# A minibinder against the strands of a beta-barrel domain

A phenylalanine on one of the target's strands lies where two helices of an 83-residue minibinder meet a largely hydrophobic surface. The target is an outer membrane protein beta-barrel domain-containing protein from Anaerospora hongkongensis.

Target sequence: MQFFQKMLILFLLTVASTTPAWAMQVNNLEEGESAAGVSFGDKTKSYYIESKIGEAFTLGLQGANWKNGYDITNLYGQFTLNGSEDMRGILGTKHLDASSRAYLGIIAQKELSSEWVSYTIGAIGRGFQELQVGVNYQINDRNYLNVSYLFLNHKGGSNDLDIGVTYKF

Starting binder: FVEEMLKFIKENPDFFNGLSLEAQMWIYFVLVLEARAQGEDNPEAKEEYKKVYKKYLEAMKGKNSPATRFSKKFFKFALEKVN

The two are predicted to dock like this:
């Protein structure tokens, strides 16, 4: 784990980009719950659905529509690390540039209060790196507001501020 | 990527075996898909998926919640794609 932490810090120091960006939202689901949502950034629109299908495993599907003609599809699994929802691994496959590639990521989150959760996501795959920092606000029992900032490096760098909503069901 | 992940799993068995069975199956499934995306077939990832799947079926015995039913269907579908 310390090696991955050092590598993540190194990625933070090297981020610069002009490529497509999309927000991933971090949810705290109970087993059997699902979430669906949409997100809007300056350069992208995205949507997702995910479901916690095991005690410690969430399966999700995300699509994004990029203004410059890219469509992105992301099929991912999130799994808890060290028995806590505050540290999760992500492994998924993204369809980019007419090809699919695996990627690995880590989510770290902190519950700031009963309504506010902050989070950081770092991910790498063949030809791309991402960093995302965001917050979720619980509007009510089922609805969440998300604001996040994404740094993506894929054939150049990009940043994007995204605002999204999630419905939990 | 595939060979590096398989090496990591073998060198860190306590970490990997501490993940849920769903996570273990998902990881091997993604490795099978990534190998195929690179024009290769990885029999180790396929065989390891099948081993975890058998453990998963035993652990799911007698469970029939909606989440469990979907999970069973998905990982059975993934097994068919692994083959």
């Amino acid at each position: 784990m310390q090696f991955f932490q050092k590598m993540l810090i190194l990625f933070l120091l090297t981020v610069a980009s002009t490529t497509p960006a999309w927000a991933m939202q971090v949810n705290n689901l109970e087993e059997g719950e699902s979430a669906a949502g949409v997100s809007f950034g300056d350069k992208t629109k995205s949507y997702y659905i995910e479901s916690k299908i095991g005690e410690a495993f969430t399966l999700g599907l995300q699509g994004a529509n990029w203004k410059n003609g890219y469509d992105i599809t992301n099929l991912y699994g999130q799994f808890t690390l060290n028995g806590s929802e505050d540290m999760r691994g992500i492994l998924g496959t993204k369809h980019l540039d007419a090809s699919s590639r695996a990627y690995l990521g880590i989510i770290a989150q902190k519950e700031l209060s009963s309504e506010w959760v902050s989070y950081t996501i770092g991910a790498i795959g063949r030809g791309f790196q991402e960093l995302q920092v965001g917050v979720n606000y619980q509007i009510n029992d089922r609805n969440y507001l998300n604001v996040s900032y994404l740094f993506l490096n894929h054939k150049g760098g990009s940043n994007d501020l995204d605002i999204g909503v999630t419905y939990k069901f | 990527f595939v060979e590096e992940m398989l090496k990591f799993i073998k060198e860190n068995p306590d970490f990997f075996n501490g993940l849920s069975l769903e996570a273990q199956m998902w990881i091997y499934f993604v490795l099978v898909l990534e190998a195929r995306a690179q024009g290769e077939d990885n029999p180790e990832a396929k065989e390891e998926y099948k081993k975890v799947y058998k453990k998963y079926l035993e652990a799911m015995k007698g469970k029939n919640s909606p989440a469990t039913r979907f999970s069973k269907k998905f990982f059975k579908f993934a097994l068919e794609k692994v083959n």

All structures and outcomes here come from computation, and none is measured. Each round alters the template, the best design so far, and is compared with it. Substitutions are always in the binder.

## Helices 3 and 5

The first round makes F70Y in helix 5, where F70 rests against target I53. Where this substitution is made, predicted affinity is preserved. The tyrosine keeps no consistent contact, suggesting that the ring's contact with I53 matters little. The template stays.

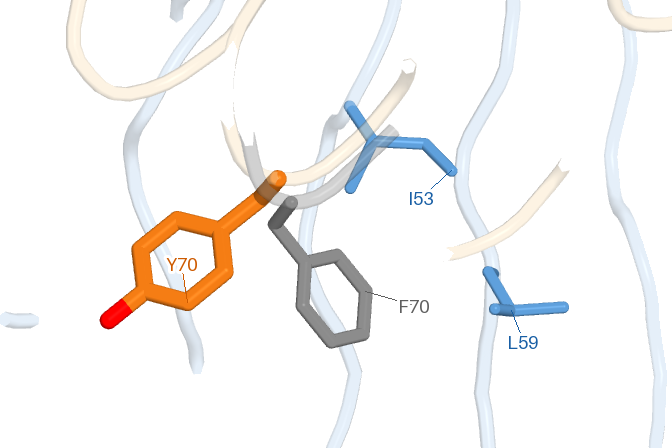
F70Y near target I53 and L59, with the old side chain gray, the new one orange and target residues blue. Here and below, any dashes link polar atoms that lie close in one sampled model; the text goes by what most predictions agree on, which may be fewer bonds.

Next comes W26F in helix 3. The tryptophan lies against target F57, L59, L75, Y76, G77 and L91, and hydrogen-bonds to the L91 backbone. With W26F, the modelled association seems to hold. Phenylalanine covers the same residues without the hydrogen bond, so aromatic packing probably matters more than that bond. The template keeps W26.

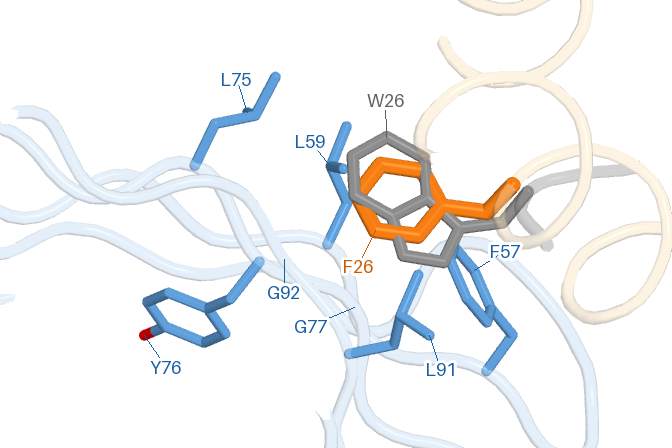
W26F among target F57, L59, L75, Y76, G77 and L91.

S71D replaces a helix 5 serine that lies against target I53. With it introduced, predicted affinity falls sharply, and the binder can no longer be placed reliably. A larger, charged group is probably costly so close to a hydrophobic side chain. The substitution is discarded.

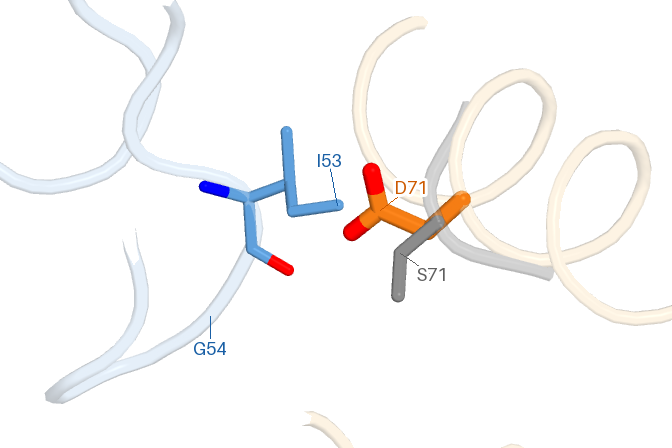
S71D beside target I53 and G54.

A23L+F75M alters an alanine touching target F79 and a ring touching target I53 and F57. Computed for this pair: weaker binding. L23 reaches F57 as well as F79, but M75 only grazes I53, and binder F15 and L19 lose target L81 and F79, respectively. Crowding at 23 or the missing ring could be responsible, and neither substitution is kept.

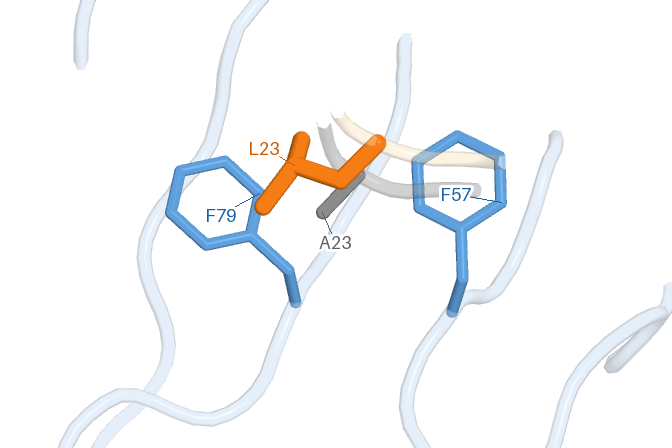
A23L beside target F57 and F79.

S20Y+A23D changes the same alanine and a loop serine that brushes target A56 and F57. Where both are made, predicted affinity drops steeply, and no dependable arrangement emerges. A carboxylate against target F79 is a plausible cause, though the tyrosine's bulk may contribute. The template stays.

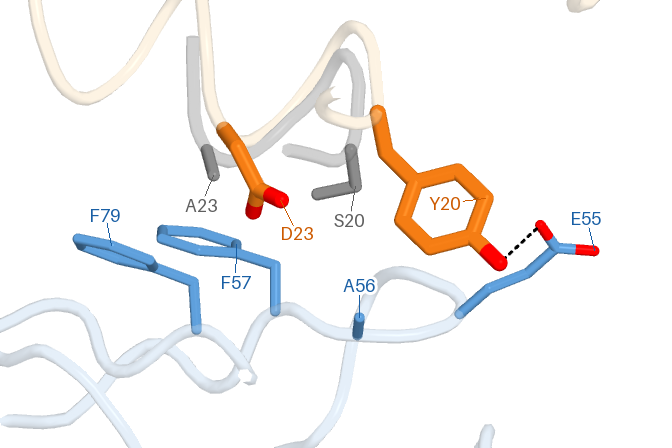
S20Y+A23D near target A56, F57 and F79.

In V30I+F74R, the valine starts against target L91 and the phenylalanine against target L59. With this pair, the modelled association seems to deteriorate. I30 retains L91, R74 touches I53 and L59, and binder S71 gains a hydrogen bond to the I53 backbone. Charge on a hydrophobic patch or extra bulk at 30 may outweigh these gains. Both are dropped.

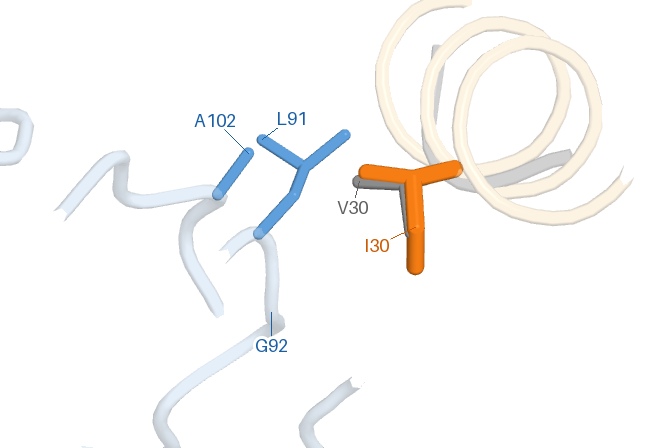
V30I near target L91, G92 and A102.

I27P replaces a helix 3 residue that bridges target F79 and L91. With it introduced, predicted affinity falls. Proline keeps L91 but loses F79, and its missing backbone NH probably unsettles the helix. I27 stays.

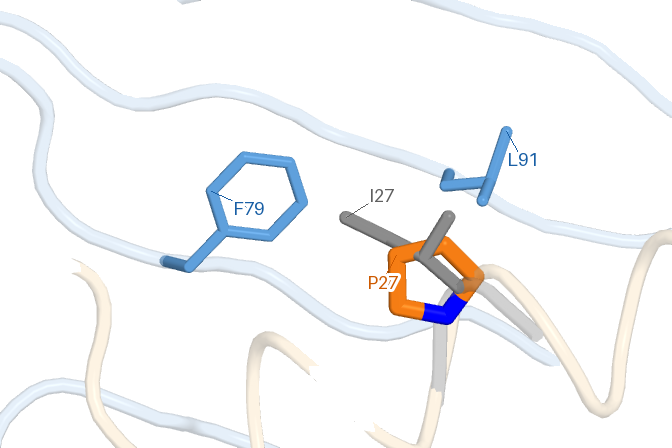
I27P beside target F79 and L91.

E22I+W26V changes a glutamate lying against target F57 along with the central tryptophan. Computed for this pair: much weaker binding. The complex has no trustworthy geometry. Valine probably cannot cover what either aromatic ring does, but this round cannot separate that from the loss of glutamate. The template stays.

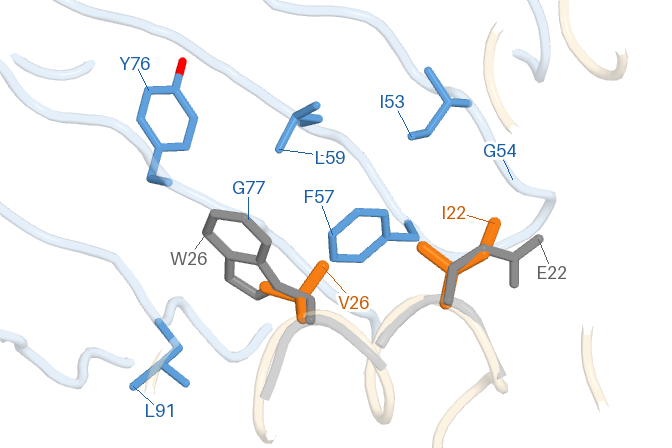
E22I+W26V laid onto the earlier design's pose, near target F57, L59, Y76 and L91.

## The N-terminus and the start of helix 3

F1Y+L19I alters two loop residues, F1 touching target L91 and A102, and L19 touching target F79. Where both are made, predicted affinity slips. I19 retains F79, while Y1 only skims A102, Y103, L104 and I124. The tyrosine may seat poorly, although its effect is not isolated. Neither is kept.

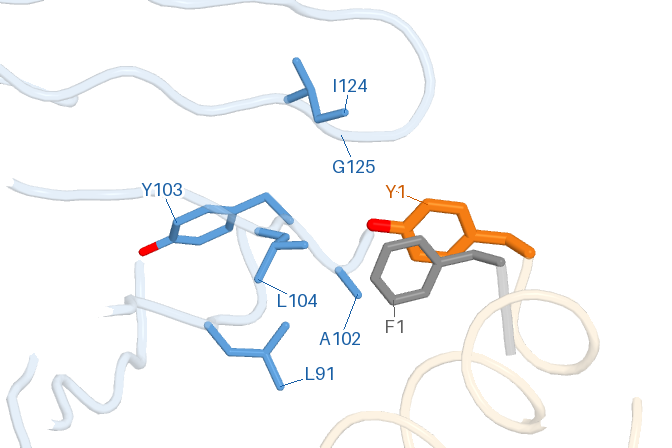
F1Y near target L91, A102, Y103, L104 and I124.

F1M alone replaces that same ring on target L91 and A102. With F1M, the modelled association seems to improve. Methionine touches A102 and Y103 and gives up L91; its flexible chain may settle onto the strand more easily than a rigid ring. This design becomes the template.

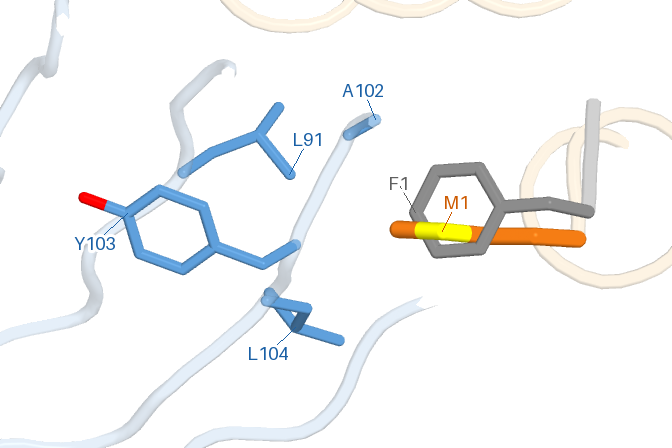
F1M near target L91, A102, Y103 and L104.

M1W exchanges the methionine on target A102 and Y103 for tryptophan. With it introduced, predicted affinity falls. The indole retains only A102, consistent with a position that suits a slender side chain better than an aromatic one. M1 stays.

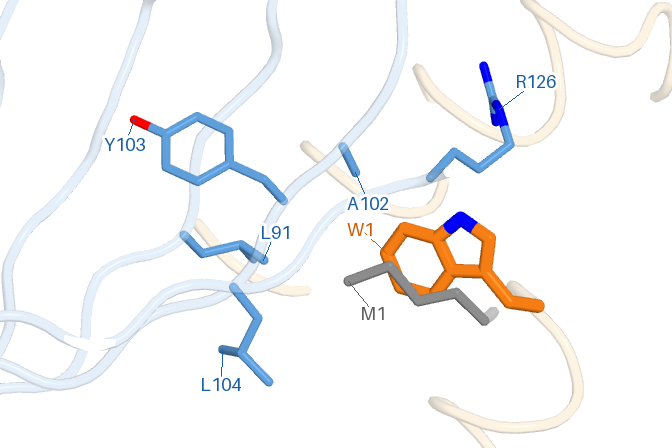
M1W near target A102, Y103 and R126.

E22I now appears alone, replacing the glutamate against target F57. Computed for E22I: much weaker binding. Isoleucine still touches F57, and binder A23 and A67 gain contacts with F57 and I53, respectively, so contacts do not explain the loss. The result does mean that W26V need not be the cause of the earlier pair's decline. E22 stays.

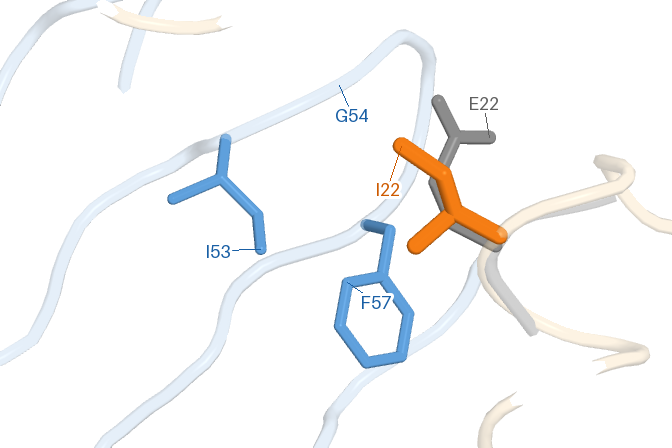
E22I near target I53, G54 and F57.

## The I53 edge and the face of helix 3

V52I+A67N changes a helix 4 valine with no lasting target contact and a helix 5 alanine that just reaches target G32, K52 and I53. Where both are made, predicted affinity climbs. N67 settles against G32 and I53, while I52 remains off the interface. Asparagine may fill a gap, or isoleucine may steady the binder's fold; their contributions are not separated. Both enter the template.

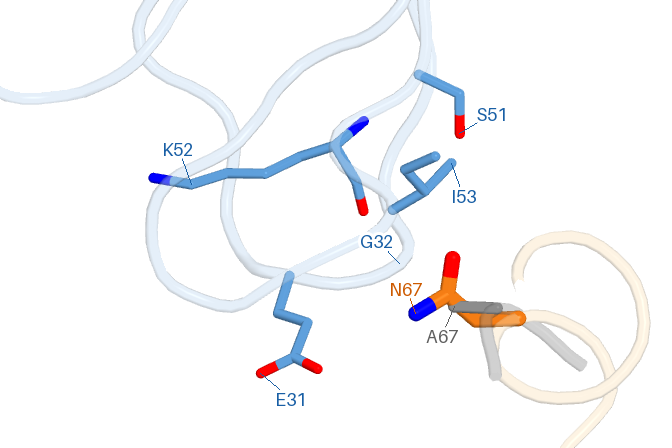
A67N near target E31, G32, S51, K52 and I53.

A23F enlarges the alanine facing target F79. With A23F, the modelled association seems to deteriorate greatly. The ring touches F57 and F79, but binder L19 and I27 lose F79, and binder F15 loses L81. As may happen with leucine here, the added bulk probably holds neighbours off the surface. A23 stays.

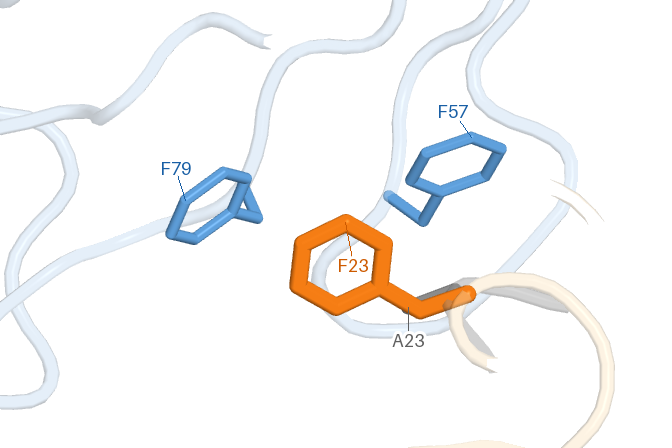
A23F beside target F57 and F79.

V30F replaces the valine on target L91. With it introduced, predicted affinity falls. The ring spreads over L91, G92, T93 and A102, yet binder I27 loses F79, and binder E34 loses both its packing and its backbone hydrogen bond with A102. The larger side chain appears to displace more useful contacts than it makes. V30 stays.

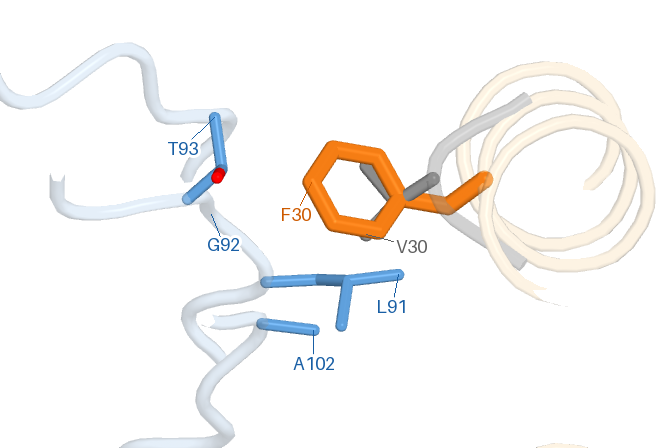
V30F near target L91, G92, T93 and A102.

S71A trims the serine against target I53. Computed for S71A: tighter binding. Alanine keeps that contact, although binder M1 loses Y103. A methyl group probably suits both the helix and its hydrophobic neighbour better than serine's hydroxyl or aspartate's charge. This design becomes the template.

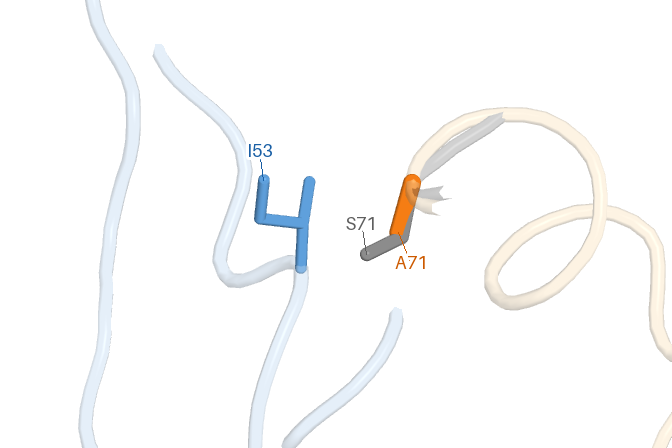
S71A beside target I53, with the old binder laid onto the new pose.

## The whole interface

The best design carries F1M+V52I+A67N+S71A. It is predicted to bind far better than the start, with a confidently modelled interface.

Final binder: MVEEMLKFIKENPDFFNGLSLEAQMWIYFVLVLEARAQGEDNPEAKEEYKKIYKKYLEAMKGKNSPNTRFAKKFFKFALEKVN

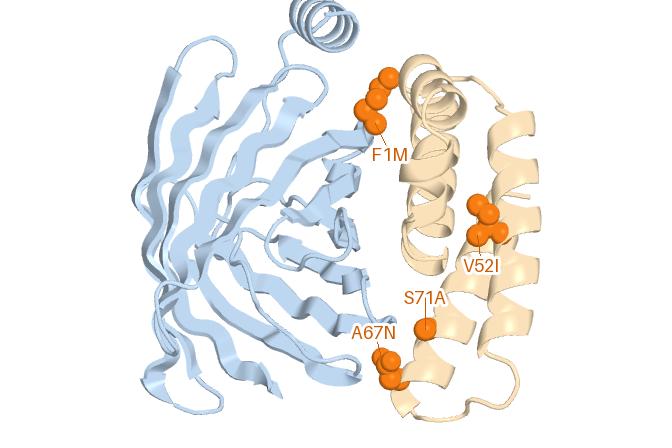
The final complex, with the target pale blue, the binder pale orange and side chains that differ from the start as orange spheres.

The predictions favor a close hydrophobic fit centred on binder helix 3. An aromatic ring at 26, tryptophan or phenylalanine, covers the strands from target F57 to L91. Around it, they favor a small A23 facing target F79, I27 bridging F79 and L91, and a compact V30. Glutamate is much preferred to isoleucine at 22. Binder E34, never varied, supplies a hydrogen bond to the target A102 backbone and a salt bridge to target R126.

At the edges, the predictions favor flexible methionine at binder position 1, alanine at 71 against target I53, and N67 together with I52. Position 70 tolerates tyrosine. The rings at 74 and 75 seem worth keeping, though each is replaced only as part of a pair. The changes to avoid are charge at 71 and probably at 23 and 74, proline at 27, and large rings at 1, 23 or 30.